A protein surface that mixes greasy side chains with charged and backbone groups poses a chemical problem: a binder must shield the former from water without stranding the latter. Here that surface belongs to an ASCH domain-containing protein from Pseudomonadaceae, and the binder is a 64-residue miniprotein. All structures and binding outcomes below are computed, and none comes from an assay.

Target: MPTERPILFNDEMVRAILGGQKSVTRRVIKDQPDTTEERLRELGAWVEGLTLSQHLNQAWRAGFIPVDCPYDQRGDRLLVSDEILLEITDVRIERLQDISRGDAMAEGCPFPNLNGDAVGRTDPVGWFSALWESIYGAESWVANTWVWVVEFKRVTQ

Starting binder: MDEEFDKIEDPELRELVEKLRKIFEKALKEAREKYGITDIDIYLKAYRNFLEFLRIVVKEYRKR

Here is the predicted structure of the unmutated complex.
């Protein structure tokens, strides 16, 4: 049986989940990995063509970062507000600022700007960075910490 | 990372690479379970060295 764990989202994020805009969430890793590109190059461990996030994600998937995601794994479920079930479709480690535009949209970015003369272009990553700082404080985006990235889909009921 | 070696069309070479991957994975499992080696830097160095080894194997195989 898949596990089912409660998870907290604020009201805006719950609405984004119900509206279909939010299918991924990022949460800070409690025990931050302590390695860098510079360190890995010194050790002769750097693989050209990979990002630091890709290096660490591979190490984690291979069992060489001995922490489990507190939200469990692919196939497990998250319970939101005792009502909404989400099925986890992927879990990975990333550096916070490695978030793609597509993932920022999937974090629940509101529909792009519709303000008349204003260019209709929004910056989903800029929106997400502001959201992040509203939750974790003014310098939390610049800190560029390691995060769990949990992708999910709503379980139909 | 596995992209370079996932698209090998030669079935003999693909089978060889897959056998070598399995040997590497078994060695990693032994390092974790029998010897308690869970250091991220050790893994990443071993992985990078394994990729370089695979590149040499593929290059030598293709010389015919």
């Amino acid at each position: 049986m898949p596990t089912e764990r409660p998870i907290l989202f604020n009201d805006e994020m719950v609405r984004a989940i119900l509206g279909g805009q939010k299918s991924v969430t990022r949460r800070v890793i409690k025990d931050q990995p302590d390695t860098t590109e510079e360190r890995l190059r010194e050790l002769g461990a750097w693989v050209e063509g990979l990002t630091l996030s890709q290096h660490l994600n591979q190490a984690w998937r291979a069992g060489f970062i001995p922490v489990d995601c507190p939200y469990d794994q692919r196939g497990d479920r998250l319970l939101v507000s005792d009502e909404i079930l989400l099925e986890i479709t992927d879990v990975r480690i990333e550096r916070l600022q490695d978030i793609s535009r597509g993932d920022a949209m999937a974090e629940g970015c509101p529909f792009p700007n519709l303000n008349g003369d204003a260019v209709g272009r929004t910056d989903p990553v800029g929106w997400f960075s502001a959201l992040w700082e509203s939750i974790y404080g003014a310098e939390s985006w610049v800190a560029n910490t390691w995060v769990w990235v949990v992708e999910f889909k709503r379980v139909t009921q | 990372m596995d992209e370079e070696f996932d698209k090998i069309e030669d079935p003999e070479l693909r089978e060889l690479v897959e056998k070598l991957r399995k040997i590497f994975e078994k060695a990693l499992k032994e390092a974790r379970e029998k010897y308690g080696i869970t250091d991220i830097d050790i893994y990443l160095k071993a992985y990078r060295n394994f990729l370089e080894f695979l590149r040499i194997v593929v290059k030598e195989y293709r010389k015919r």

Each mutant changes binder residues in the parent, the best design so far. The first parent has no reliably modelled position on the target.

## Mutant 1

What do I40P and L51W, both in helix 3, do to binding?

Prediction: The pair is expected to reduce affinity. Neither parent nor mutant docks convincingly, so contacts cannot say why. The parent stays.

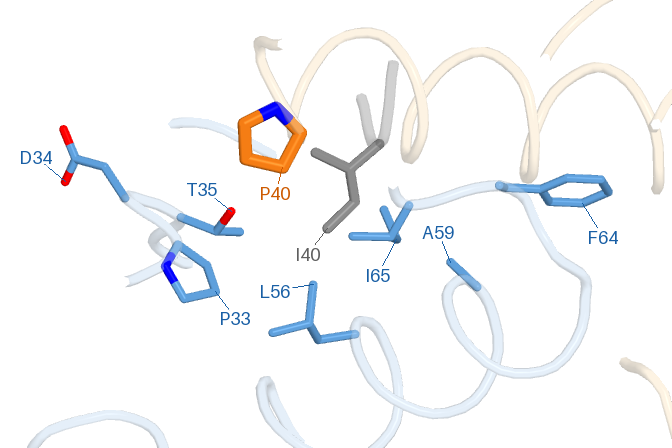
Binder change I40P near target P33, T35 and I65, with the old side chain gray, the new one orange and target residues blue. Here and below, any dashes link polar atoms that lie close in one sampled model; the text follows the consensus of the predictions, so the two can differ.

## Mutant 2

Does it help to remove two acids, with D39Y in a loop and D41L in helix 3?

Prediction: Affinity is expected to fall, and the pair is dropped. Both changes add hydrophobic surface, but there is no dependable complex to interpret.

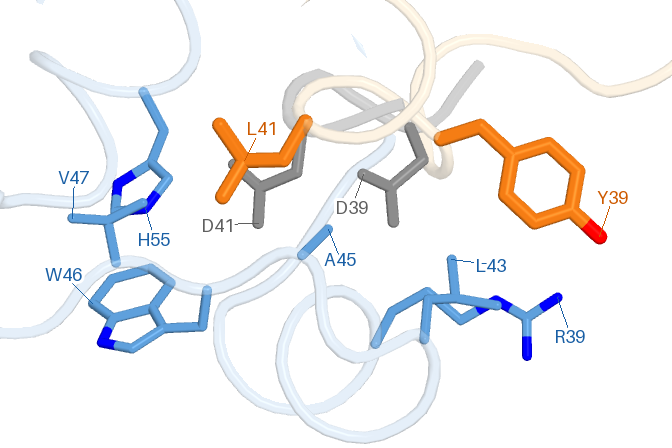
D39Y and D41L near target R39, L43 and W46.

## Mutant 3

What if helix 3 gains a ring and loses a charge through L44F and R48A?

Prediction: Little change in affinity is expected. The binder's placement remains uncertain, so this says little about either position. The parent stays.

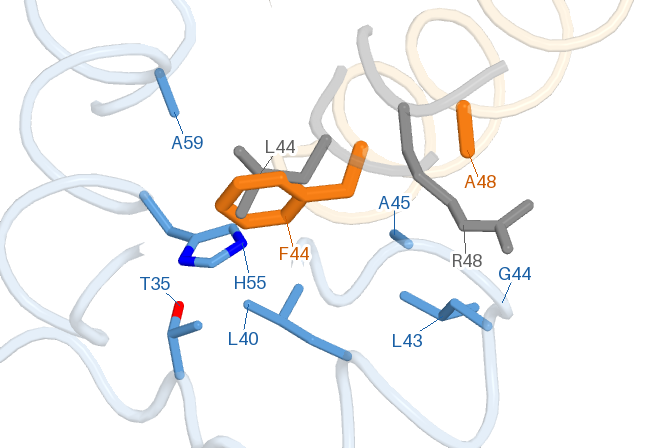
L44F and R48A near target L40, A45 and H55.

## Mutant 4

How does helix 2 respond to F24M and L28P?

Prediction: These changes are expected to enhance affinity greatly. A credible complex appears, with binder P28 against target F64 and P66, and binder M24 grazing F64. Proline usually strains a helix, but its ring may suit this pair of target rings. Neither change is tested alone, and both enter the new parent.

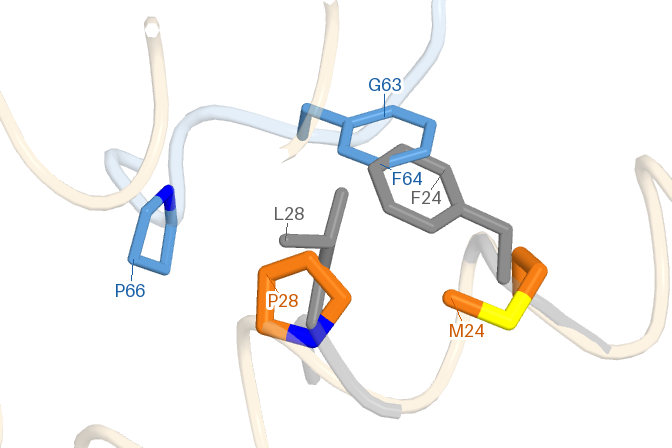
F24M and L28P near target G63, F64 and P66.

## Mutant 5

Can Y43F and Y47I replace two tyrosines in helix 3?

Prediction: A large reduction in affinity is expected, and the parent stays. Its Y43 rests on target P66, while its Y47 spans target Q58, A59, A62 and F64. The mutant no longer docks reliably. Phenylalanine keeps a ring, whereas isoleucine may be unable to cover so broad a patch.

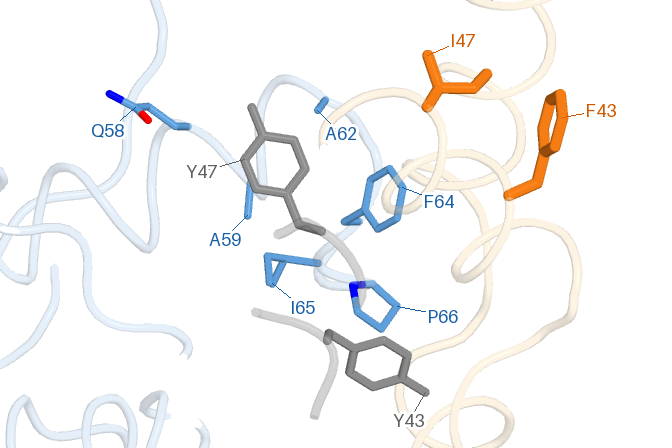
Y43F and Y47I near target A59, F64 and P66.

## Mutant 6

What follows from I40H and A46G in helix 3?

Prediction: Affinity is expected to drop sharply, so neither is kept. Histidine still meets target P33, as isoleucine did, but glycine nearly loses alanine's contact with target F64. Binder K45 also loses its hydrogen bond to the backbone of target G44. Glycine may loosen the helix as well as removing a packing methyl.

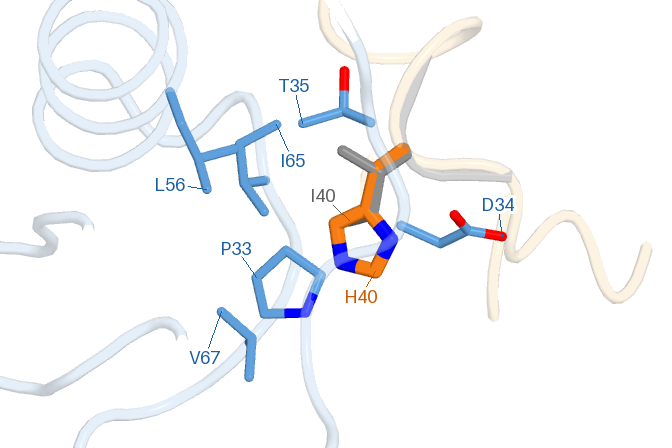
I40H near target P33, T35 and I65.

## Mutant 7

Where do P28D in helix 2 and I40V in helix 3 lead?

Prediction: They are expected to reduce affinity severely and are discarded. Aspartate gives up proline's packing on target F64 and P66, and binder R32 loses its hold on P66 too. Valine keeps target P33 and adds T35, while binder I37 and T38 find new contacts. These gains apparently cannot offset the losses around the target's rings.

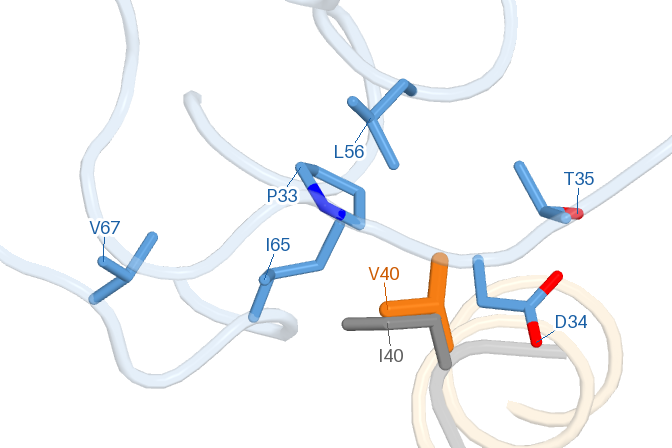
I40V near target P33, D34 and T35.

## Mutant 8

How does helix 3 fare with L44E and F50M?

Prediction: Much lower affinity is expected, so the parent stands. Its L44 nestles among target T35, L40, H55, L56 and I65, and its F50 lies on target F64. The mutant has no trustworthy placement. Burying a charge in that largely hydrophobic pocket is a plausible cause, though F50M may contribute.

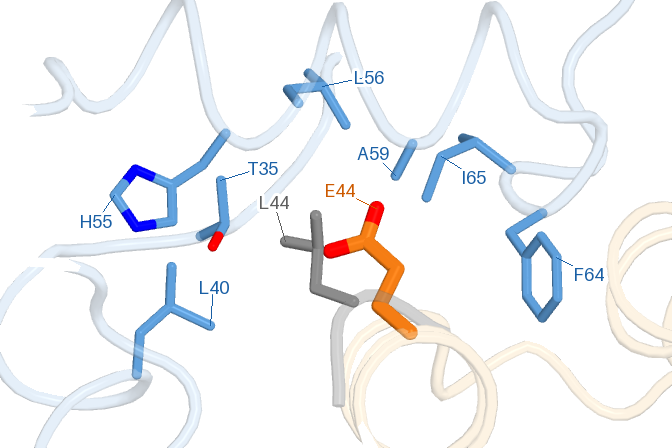
L44E near target L40, L56 and I65.

## Mutant 9

What about D39H in the loop with L44V in helix 3?

Prediction: This mutant is expected to reduce affinity and is set aside. Histidine loses aspartate's faint contact with target R39. Valine retains target L40 and L56 but misses T35, H55 and I65, although binder I40 now reaches I65. Valine is probably too short to fill the pocket.

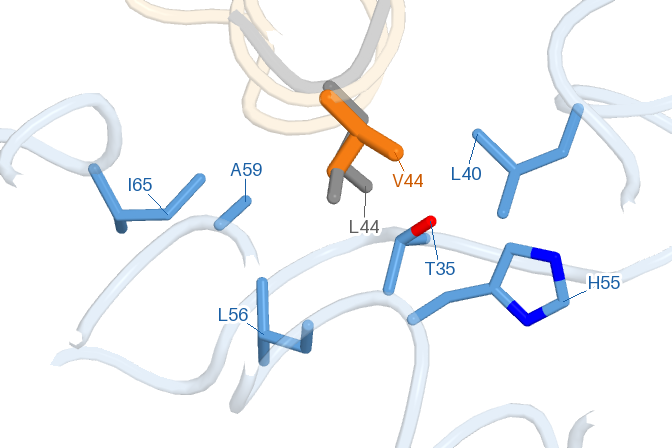
L44V near target L40, H55 and L56.

## Mutant 10

What comes of pairing E25V in helix 2 with L44F in helix 3?

Prediction: A steep loss of affinity is expected, leaving the parent in place. Valine packs on target G63 and F64, where glutamate only brushed A62 and G63. Phenylalanine keeps leucine's partners and adds target A59. However, binder P28 leaves target P66, and binder D41 trades target T35 and L40 for L43. The bulky ring may displace its neighbours.

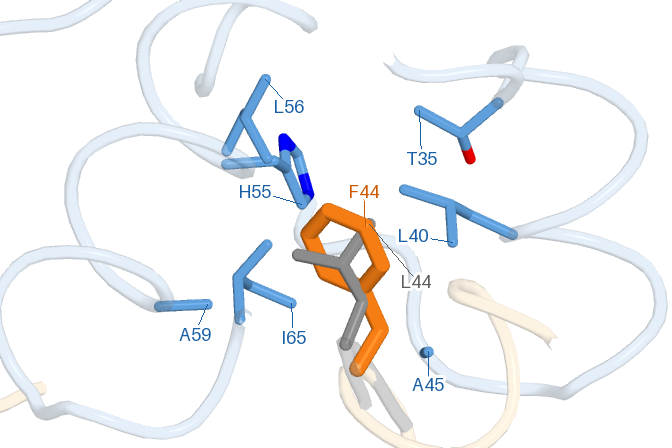
L44F near target L40, L56 and A59.

## Mutant 11

And if E25V is instead paired with F50V in helix 3?

Prediction: Affinity is expected to stay about level, and the parent remains. Binder V25 again meets target G63 and F64, and V50 preserves phenylalanine's contact with F64. Binder P28 loses target P66 here too, and binder L44 loses target H55. Since E25V is tolerated in this pairing, L44F looks the likelier problem in mutant 10.

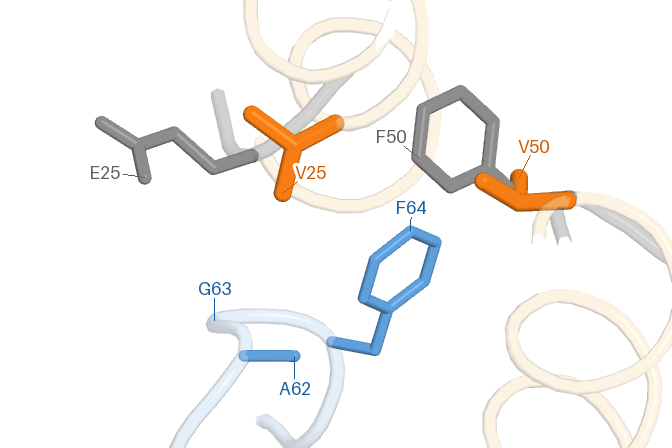
E25V and F50V near target A62, G63 and F64.

## Mutant 12

What is the effect of R32H in helix 2 with Y43F in helix 3?

Prediction: No clear shift in affinity is expected, so neither carries forward. Both positions still pack on target P66, although arginine's hydrogen bond to its backbone disappears, as does binder P28's contact with it. The Y43 hydroxyl seems dispensable, which points to Y47I as the main liability in mutant 5.

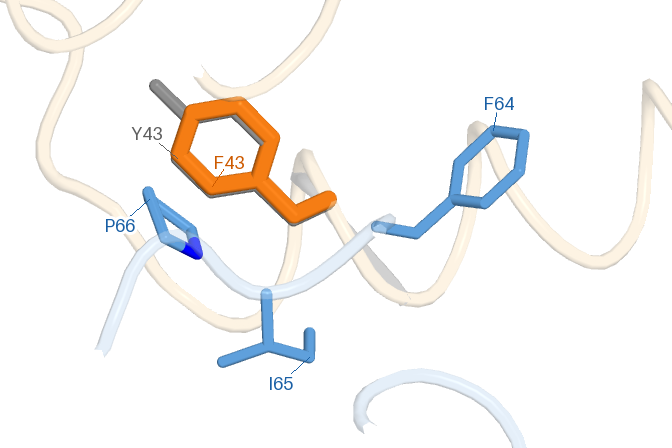
Y43F near target F64, I65 and P66.

## Mutant 13

How do E25R in helix 2 and D41S in helix 3 compare with the parent?

Prediction: Together they are expected to enhance affinity, and they make the new parent. Arginine packs on target G63, which glutamate only skimmed. Serine keeps aspartate's hydrogen bond to target T35 but gives up the salt bridge to target R39 and packing on T35 and L40. Binder I40 gains target T35 and I65, and binder I42 gains target L43, perhaps because the smaller serine lets the helix settle.

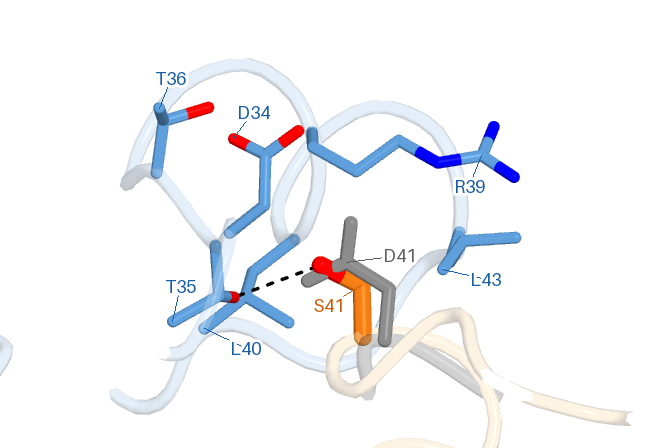
D41S near target T35, R39 and L40.

## Mutant 14

What happens with L44I and F50T in helix 3?

Prediction: The expected affinity is much the same, and the parent is retained. Isoleucine keeps leucine's partners except target I65, while threonine still meets target F64. Binder R25 gains F64 as binder P28, I42 and R48 each lose a contact. The pocket seems to accept an aliphatic side chain of leucine's size.

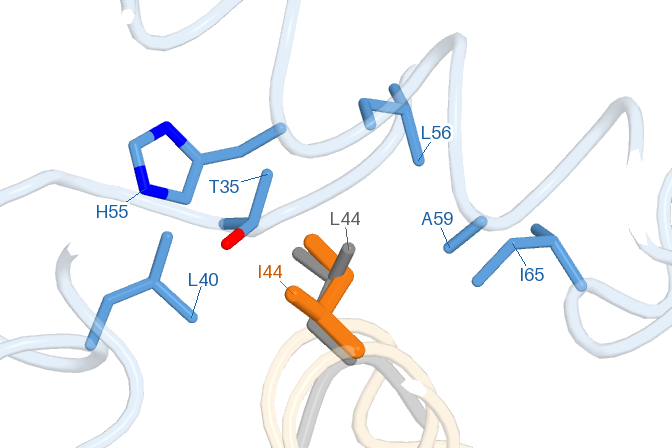
L44I near target L40, L56 and I65.

## Mutant 15

Does it matter if M1R alters the N-terminus while R25E restores glutamate in helix 2?

Prediction: Affinity is expected to hold roughly steady, so the parent stays. Like methionine, binder R1 merely grazes target Q58, now also R61 and A62. Binder E25 loosens the contact with target G63, while binder M24 gains target F64. Unless these effects cancel, D41S probably supplies most of the predicted gain in mutant 13.

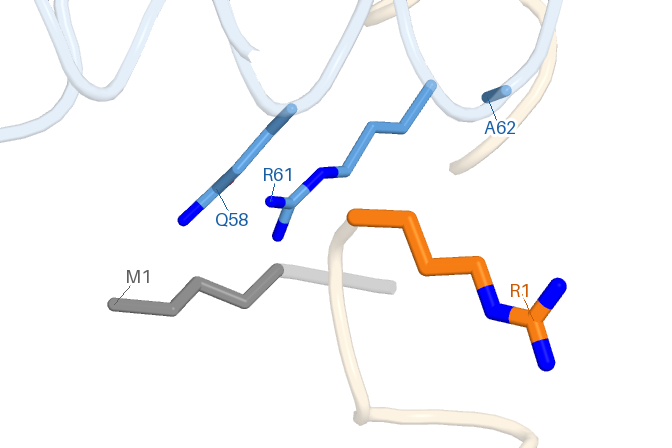
M1R near target Q58, R61 and A62.

## Mutant 16

What do K45T and F50M do in helix 3?

Prediction: Reduced affinity is expected, and both are rejected. Threonine keeps target A45 but loses lysine's packing on target L43 and the hydrogen bond to its backbone. Methionine still meets target F64, which binder A46 now touches too, while binder P28, I42 and R48 each lose a contact. Position 50 tolerates valine and threonine in other pairings, so losing lysine's reach is the likelier cause.

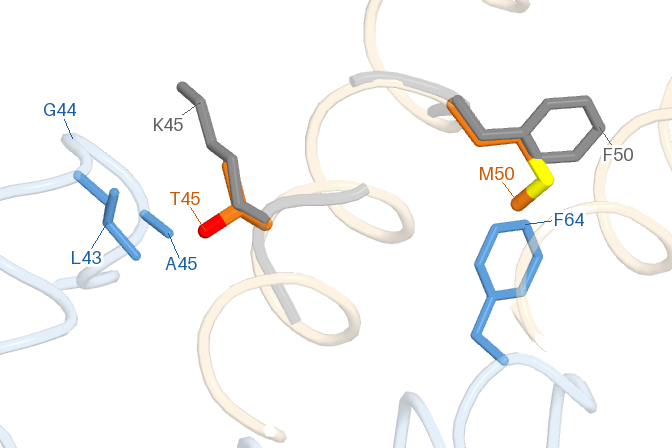
K45T and F50M near target L43, A45 and F64.

## What the target asks of a binder

Mutant 13 is the best design overall. It carries F24M, E25R, L28P and D41S, docks confidently in the model, and is predicted to bind far more strongly than the start.

Final binder: MDEEFDKIEDPELRELVEKLRKIMRKAPKEAREKYGITDISIYLKAYRNFLEFLRIVVKEYRKR

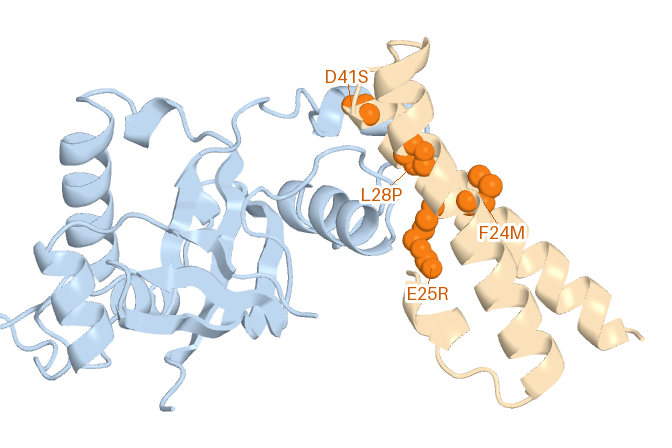
The final complex, with the target pale blue, the binder pale orange and side chains that differ from the start as orange spheres.

The predictions favor a hydrophobic centre on helix 3: leucine or isoleucine at binder position 44, in the pocket around target L40 and L56, and tyrosine at 47 across target Q58, A59, A62 and F64. Binder I40 covers target P33, T35 and I65. Around target F64 and P66, they favor proline at binder position 28 and an aromatic ring at 43, while positions 25, 32 and 50 appear more forgiving.

At the rim, they favor a small hydrogen-bonding residue at binder position 41 for target T35, and a long lysine at 45 to reach the target backbone. Binder D39 and K29 form modelled salt bridges with target R39 and D68, respectively.

With the caution that every change comes in a pair, the predictions argue against an acid at binder position 28 or 44, a shorter or bulkier side chain at 44, glycine at 46, and losing the ring at 47.